# A helical minibinder against a conjugal transfer protein

Our target was a conjugal transfer protein from the Pseudomonas syringae group: MANAHSTETTLPELDSYLDITDELNSLRNAFESYHSLVSAYLLRYAEQNSDRENCARFIHGLNTLFYSTLARSERAENALQNLGAHN

We started from this 93-residue minibinder: MSEEKKKELKVVFKELVGLEEEAEKLFEFDEEVAEELIRKAAKEIKENPGDEEVAYRVNKLYIYLYPYGLKFREEVKSLFSRIISRLKSLFSS

The two are predicted to dock like this:
């Protein structure tokens, strides 16, 4: 009984996990918005002037951040889903 | 709290701390490159007075990189702070 009770997720705990998940989604959306807007503009800017190297460096940095964010976000979300499960 | 829940919370913490560390490095890098892009763009306007296409491109670059990037970084830092704070409270006894 005590061991089974200690492994169950209570409603306040579930609310906490859901809140963290919502904020993680907001964080990912912020990165996606910035990545999408700035990358599209920098690609166009690079096509029209001589500072292509700095644009490419910036886009490379944004891509690195974005892909790392997706991978870590997925792992964190999977762990949060596991915490929400009743076993 | 069970050992299984502690393991999963540690995974969430590890990934978020890793993400925060990577973001800080990229923000420092992006800030330096963005300022160089903006500085070179200002020189481009000065060297091409009256060129409407140059003025348009540089103004949009300034709008997207300088003030928008600062707002994005502050928003991201705020979200990290809140997420980490909530996570730490789940670990506290």
């Amino acid at each position: 009984m005590a061991n089974a009770h200690s492994t169950e997720t209570t409603l306040p705990e579930l609310d906490s996990y859901l809140d963290i998940t919502d904020e993680l989604n907001s964080l990912r959306n912020a990165f996606e918005s910035y990545h999408s807007l700035v990358s599209a503009y920098l690609l166009r800017y690079a096509e029209q002037n001589s500072d292509r190297e700095n644009c490419a460096r910036f886009i490379h940095g944004l891509n690195t951040l974005f892909y790392s964010t997706l991978a870590r976000s997925e792992r964190a979300e999977n762990a949060l889903q596991n915490l929400g499960a009743h076993n | 709290m069970s050992e299984e829940k502690k393991k999963e919370l540690k995974v969430v913490f590890k990934e978020l701390v890793g993400l925060e560390e990577e973001a800080e490095k990229l923000f420092e890098f992006d800030e330096e490159v963005a300022e160089e892009l903006i500085r070179k763009a200002a020189k481009e306007i000065k060297e091409n007075p009256g060129d409407e296409e140059v003025a348009y491109r540089v103004n949009k670059l300034y709008i997207y990189l300088y003030p928008y990037g600062l707002k994005f970084r502050e928003e991201v830092k705020s979200l990290f702070s809140r997420i980490i704070s909530r996570l730490k409270s789940l670990f506290s006894s």

The site was largely helical, with a hydrophobic stretch including target Leu27, Phe31, Tyr34, Phe58 and Leu65. The binder laid two helices along it, with salt bridges from the first to target Arg72 and Arg75, and from the second to target Asp19 and Glu23. Every structure and binding effect here was computed, not measured. At each step, a script mutated the best design so far, which I'll call the parent sequence.

## The first helix, opposite target Arg72

Following Gly18Glu and Leu19Tyr, both in the first helix, the target was predicted to be bound better than by the starting design. Binder Gly18 had only grazed target Arg72, whereas glutamate reached it and formed a salt bridge. Binder Tyr19 kept leucine's contacts with target Phe31, Thr69 and Arg72, and added Leu24, Leu27 and Ser73. Either the charge pairing or the broader packing could have helped, and both mutations went forward.

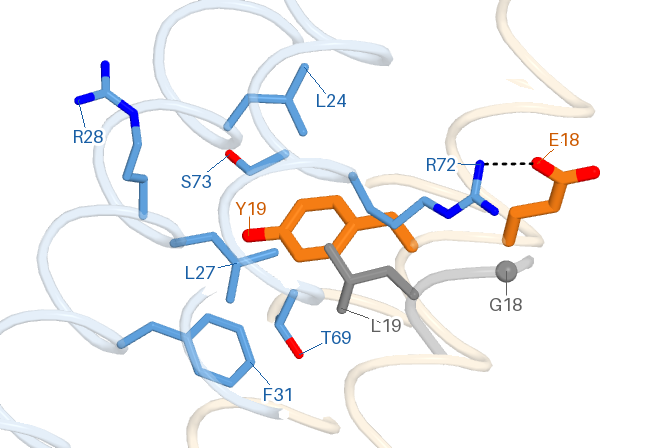
Gly18Glu and Leu19Tyr near target Leu27, Phe31 and Arg72, with old side chains gray, new ones orange and target residues blue. Here and below, any dashes link polar atoms that lie close in one sampled model; the text follows the consensus of the predictions, so the two can differ.

Glu18Gly in the first helix, with Ala55Leu in the second, sent predicted binding far down from the parent sequence, so neither was kept. Glycine gave up the salt bridge to target Arg72, and it generally makes helices less stable. Binder position 55 had no lasting target contact either way. That points toward the glycine, although the leucine could have disturbed the binder's own fold.

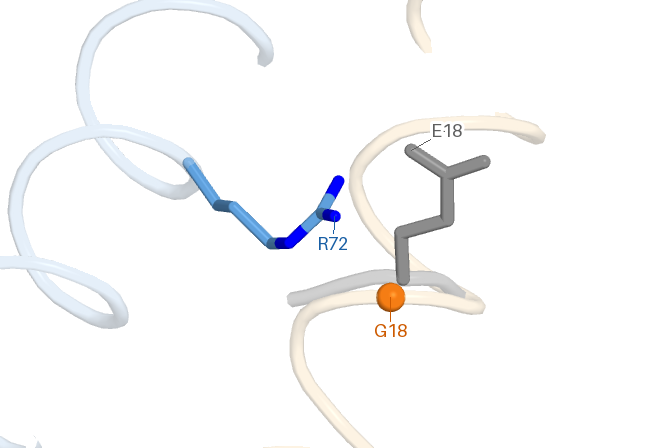
Glu18Gly beside target Arg72.

## Along the hydrophobic stretch

Leu37Arg, late in the first helix, likely made a looser binder than the parent sequence, by prediction, and was dropped. Leucine had rested against target Tyr45 and Phe58, while arginine found no stable partner. Those rings apparently suited a compact hydrocarbon better than a long, charged chain.

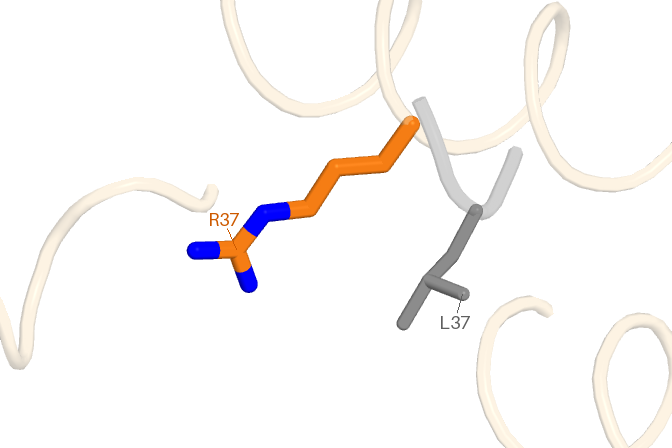
Leu37Arg, with the old binder laid onto the new pose and no target residue near enough to draw.

With the parent sequence as the baseline, Phe72Leu in the second helix lowered computed affinity. The binder's ring had spanned target Ala30, Phe31 and Tyr34, but leucine reached only Tyr34. The smaller side chain probably left too much of this patch uncovered, and phenylalanine stayed.

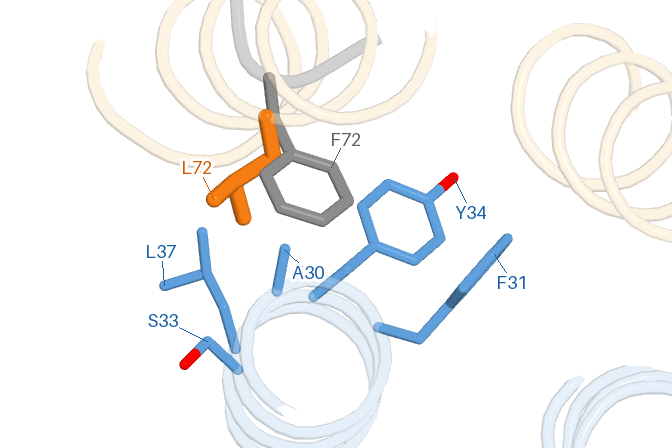
Phe72Leu near target Ala30, Phe31 and Tyr34.

With Leu16Pro and Val76Met present, one in each helix, the binder's hold was expected to loosen greatly. Binder Leu16 had brushed target Leu24 and Ala76, and binder Val76 had sat against target Leu27 and Phe31. The variant couldn't be placed reliably, so we had no new contacts to read. Proline may have broken the first helix, or methionine may have crowded the interface. Both were discarded.

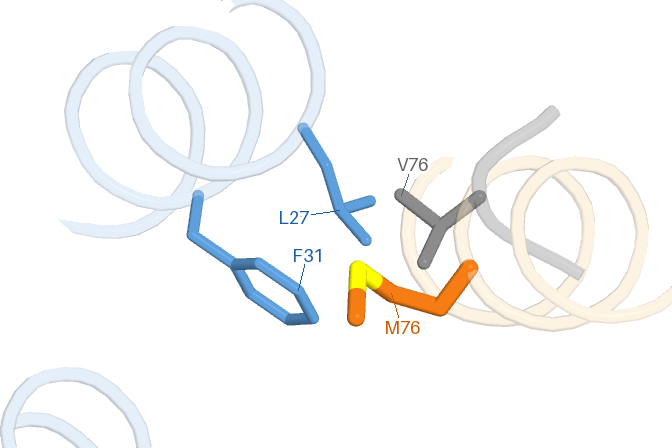
Val76Met near target Leu27 and Phe31, with the variant laid onto the earlier design's pose.

For the Ile83Tyr variant, predicted affinity fell far below that of the parent sequence. This second-helix isoleucine had nestled against target Glu23 and Leu24. Again no trustworthy arrangement emerged, so I can only suggest that tyrosine was too bulky for the space. Isoleucine remained.

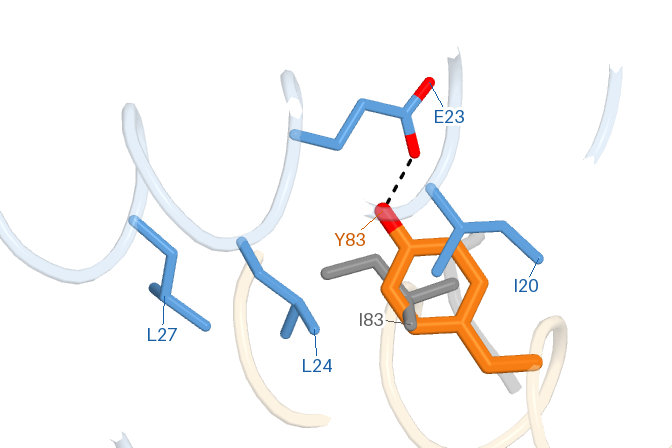
Ile83Tyr among target Ile20, Glu23, Leu24 and Leu27.

Following Tyr19Thr, back in the first helix, the target was predicted to be bound far worse than by the parent sequence. Tyrosine's broad footprint shrank to glancing contact with target Thr69 and Arg72. Threonine was presumably too short to reach target Phe31, as both tyrosine and leucine had, and it was not kept.

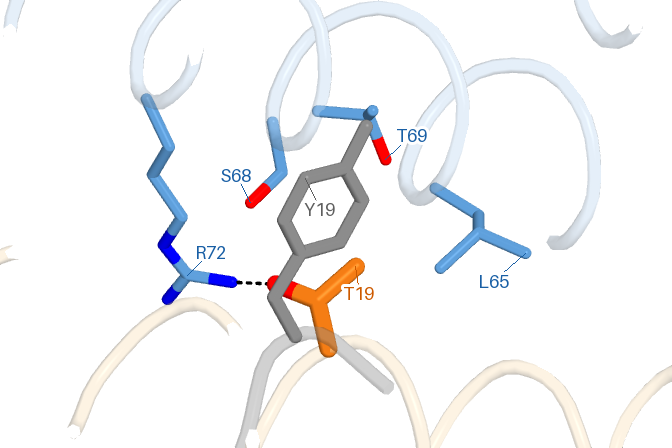
Tyr19Thr near target Thr69 and Arg72, with the old binder laid onto the new pose.

## Around target Leu62 and Tyr34

Phe29Leu, further along the first helix, took modelled binding sharply down and was rejected. Phenylalanine had covered target Gly61, Leu62 and Leu65, whereas leucine lost Gly61. Glycine leaves a shallow opening on a helix surface, which a flat ring may have filled better.

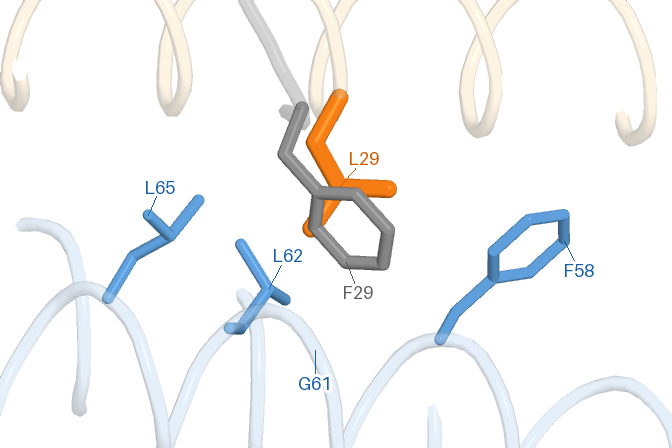
Phe29Leu facing target Gly61, Leu62 and Leu65.

Pairing Phe29Leu with Leu61Ile in the second helix likely made a looser binder than the parent sequence, according to the prediction. This time binder Leu29 touched only target Phe58. At binder position 61, isoleucine still lay against target Tyr41 and added Tyr45, but a backbone hydrogen bond to Tyr41 disappeared. The loss was milder than with Phe29Leu alone, so isoleucine may have partly compensated. Neither went forward.

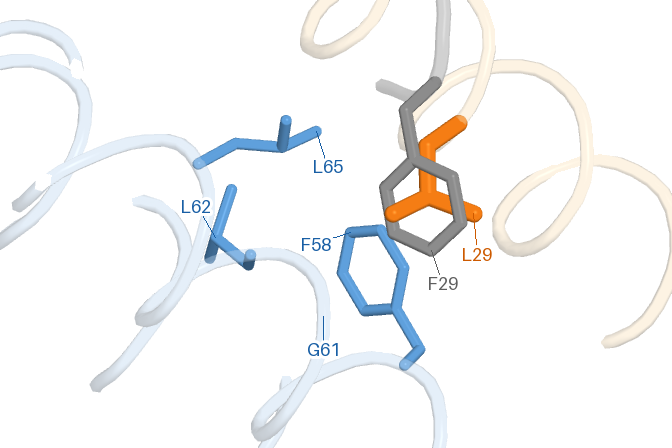
Phe29Leu near target Phe58, Gly61, Leu62 and Leu65.

Taking the parent sequence as the baseline, Asp30His in the first helix raised predicted affinity. Both side chains hydrogen-bonded to target Tyr34 and lay against it, but histidine traded target Leu62 for Val38. Binder Tyr68 also gained contact with that valine. A mostly neutral ring probably suited these nonpolar surroundings better than a carboxylate, which is costly to take out of water. His30 joined the parent sequence.

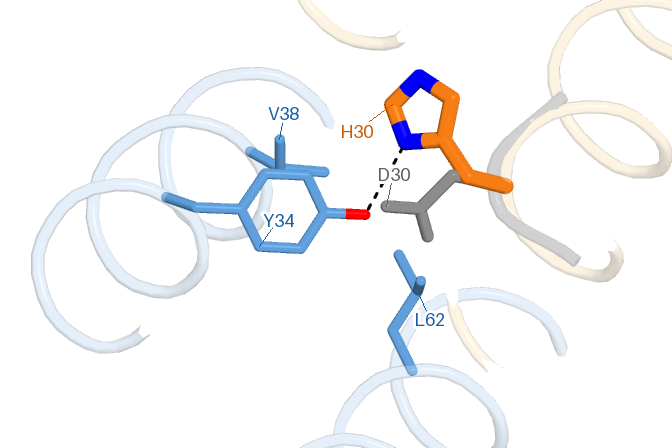
Asp30His beside target Tyr34, Val38 and Leu62.

With Phe29Tyr and Arg86Lys present, one in each helix, the binder's hold was expected to stay about the same. Binder Tyr29 matched phenylalanine's contacts with target Phe58, Gly61, Leu62 and Leu65. Binder Lys86 kept the salt bridge to target Asp19 and added one to Glu23. Preserving a ring and a positive charge seemed sufficient, but the parent sequence stood.

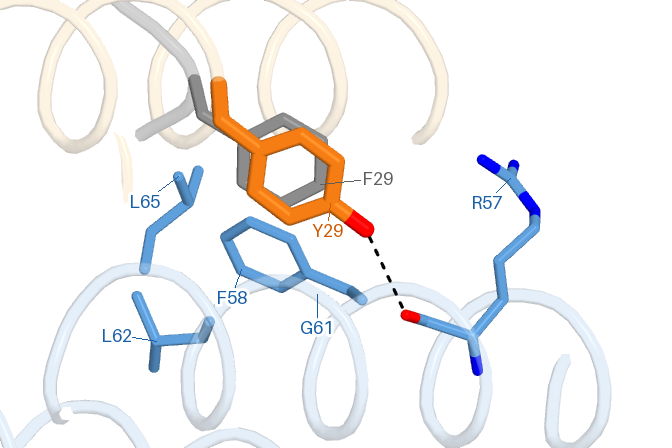
Phe29Tyr against target Phe58, Gly61, Leu62 and Leu65.

## Between target Leu27 and Thr69

For the Tyr19Leu variant, which restored a starting residue in the first helix, computed affinity fell below that of the parent sequence. Leucine retained target Phe31, Thr69, Arg72 and Ser73 but lost Leu27. Tyrosine's extra reach apparently helped in this arrangement, so it stayed.

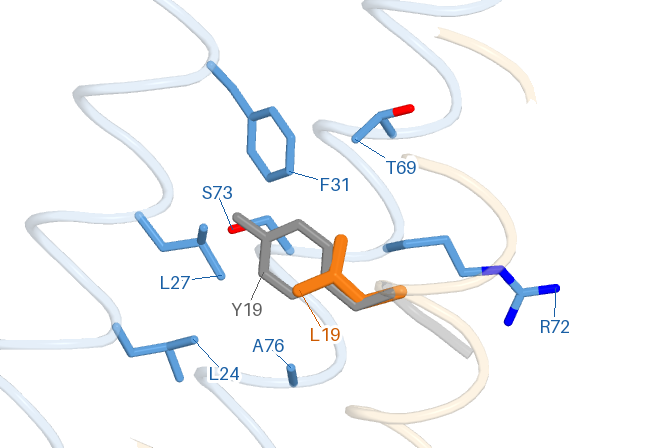
Tyr19Leu among target Leu27, Phe31, Thr69 and Arg72.

## The rim, near the chain ends

Following Leu90Asn, at the end of the second helix, the target was predicted to be bound about as well as by the parent sequence. Leucine had touched target Glu13 and Ser16, while asparagine kept only Ser16 and hydrogen-bonded to it. This polar edge seemed to accept either chemistry, and the mutation was left behind.

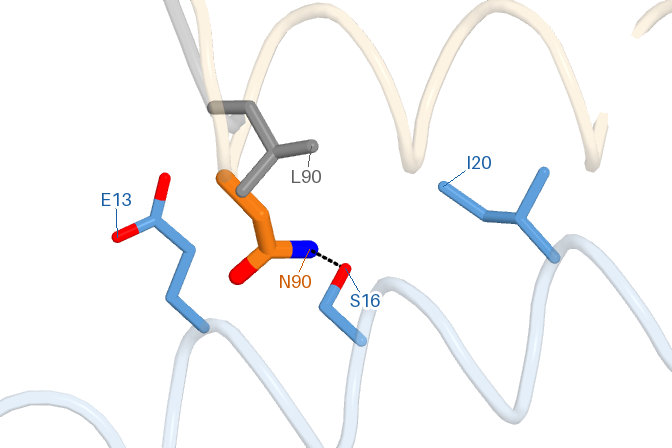
Leu90Asn near target Glu13, Ser16 and Ile20.

Glu8Lys early in the first helix, with Gly69Asp in the second, left modelled binding flat, and neither was adopted. Binder Lys8 stayed against target Leu83 and exchanged glutamate's hydrogen bond to target His86 for one to the backbone of Asn82. Binder position 69 had no persistent target contact before or after.

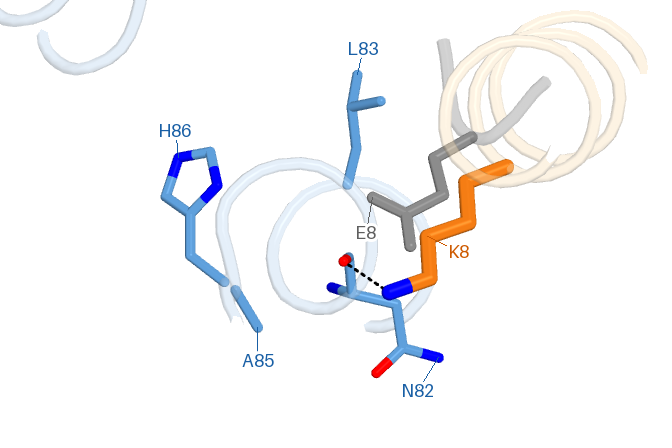
Glu8Lys near target Asn82, Leu83 and His86.

Glu8Lys alone was predicted to make the binder neither tighter nor looser than the parent sequence, which again stood. Lysine made the same exchange and also hydrogen-bonded to target Asn87. Reversing the charge probably mattered little because neither side chain formed a salt bridge with the target.

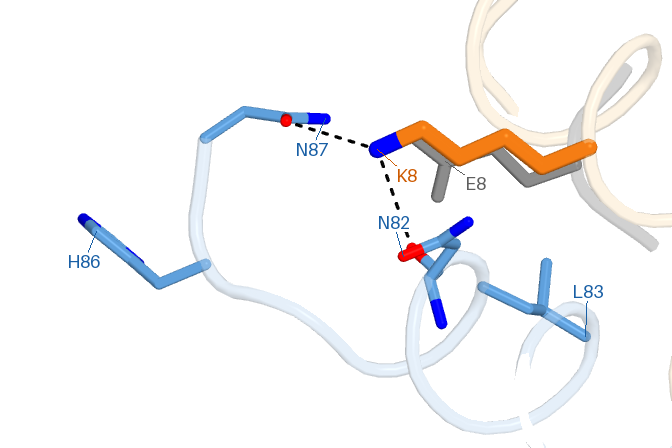
Glu8Lys beside target Asn82, Leu83, His86 and Asn87.

## Between target Phe31 and Leu65

Against the parent sequence, Leu26Gln in the first helix and Ser89Arg in the second together lowered predicted affinity. Binder Gln26 kept target Phe31 and Leu65 and hydrogen-bonded to Thr69, but lost Tyr34. Nearby, binder His30 lost its hydrogen bond to that tyrosine. Binder Ser89 had only skimmed target Ser16, and arginine found no lasting partner. A polar amide in a hydrophobic patch was a plausible cause, though neither mutation was tested alone. Both were dropped.

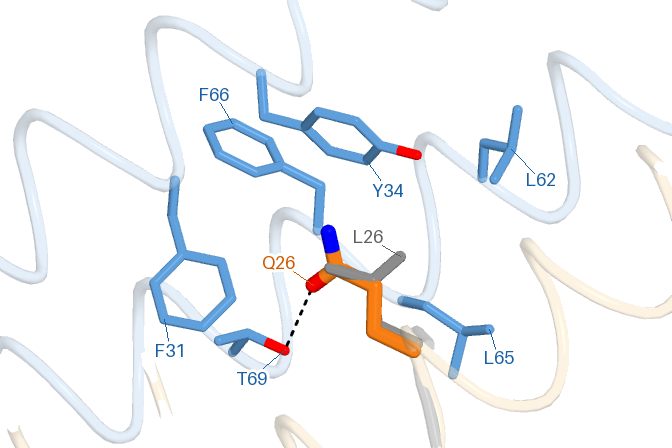
Leu26Gln among target Phe31, Tyr34, Leu65 and Thr69.

With Tyr19Leu and Leu26Ile both present in the first helix, the binder's hold was expected to tighten relative to the parent sequence, and both were kept. The binder shifted on the target. Its Leu19 now lay against target Ser68, Thr69 and Arg72, while its Ile26 left target Phe31 and Tyr34, kept Leu65 and gained Gly61. Remember that Tyr19Leu alone had fared worse in this same parent sequence. Isoleucine, which branches close to the backbone, may have favored a seating that suited leucine, but it was never tried by itself.

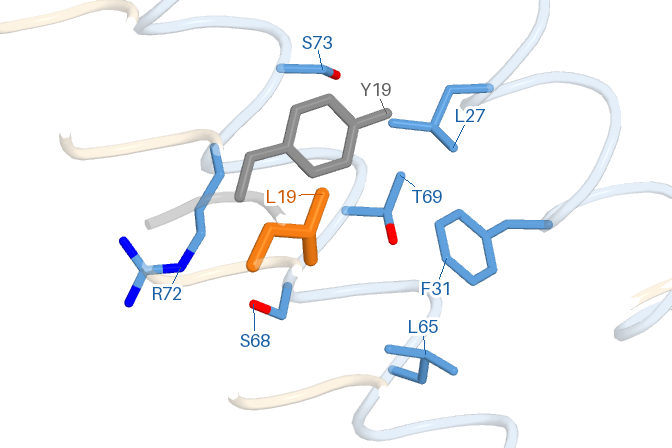
Tyr19Leu near target Phe31, Ser68, Thr69 and Arg72.

## The interface as a whole

That step gave the best design overall: MSEEKKKELKVVFKELVELEEEAEKIFEFHEEVAEELIRKAAKEIKENPGDEEVAYRVNKLYIYLYPYGLKFREEVKSLFSRIISRLKSLFSS

It differed from the start by Gly18Glu, Leu26Ile and Asp30His, and was predicted to bind far better, with a confidently modelled interface. After the shift, binder His30 lay against target Phe58, Gly61 and Leu62, hydrogen-bonding to the backbone of Phe58, and binder Phe29 had moved to target Arg57.

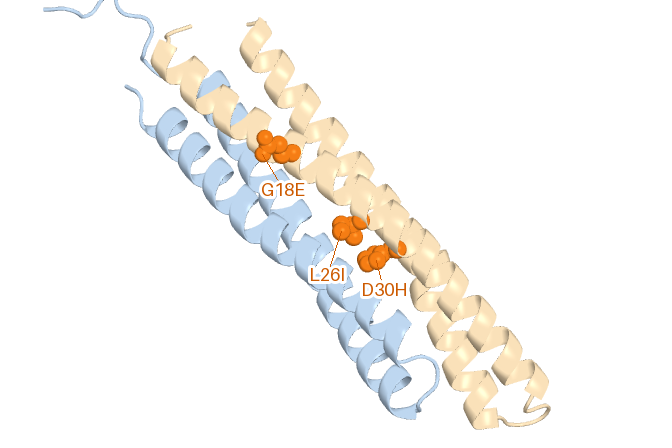
The final complex, with the target pale blue, the binder pale orange and side chains that differ from the start as orange spheres.

So what did this target want? The predictions favored well-fitted, largely nonpolar side chains along both binder helices: aromatic rings at 29 and 72, leucine at 37, isoleucine at 83, and histidine over aspartate at 30. Binder position 19 needed a sizeable hydrophobic surface, chosen together with 26. Tyrosine did best alongside Leu26, but Leu19 with Ile26 did better still.

Around that core, the favored design paired binder glutamates at 15, 18 and 22 with target Arg72, and a positive charge at binder 86 with target Asp19 and Glu23. Binder positions 8 and 90 tolerated the changes tried. The predictions argued against shrinking the binder's rings at 29 and 72, and against threonine at 19, arginine at 37 or tyrosine at 83. Less certainly, since each came with another mutation, they also disfavored proline at 16, glycine at 18 and glutamine at 26.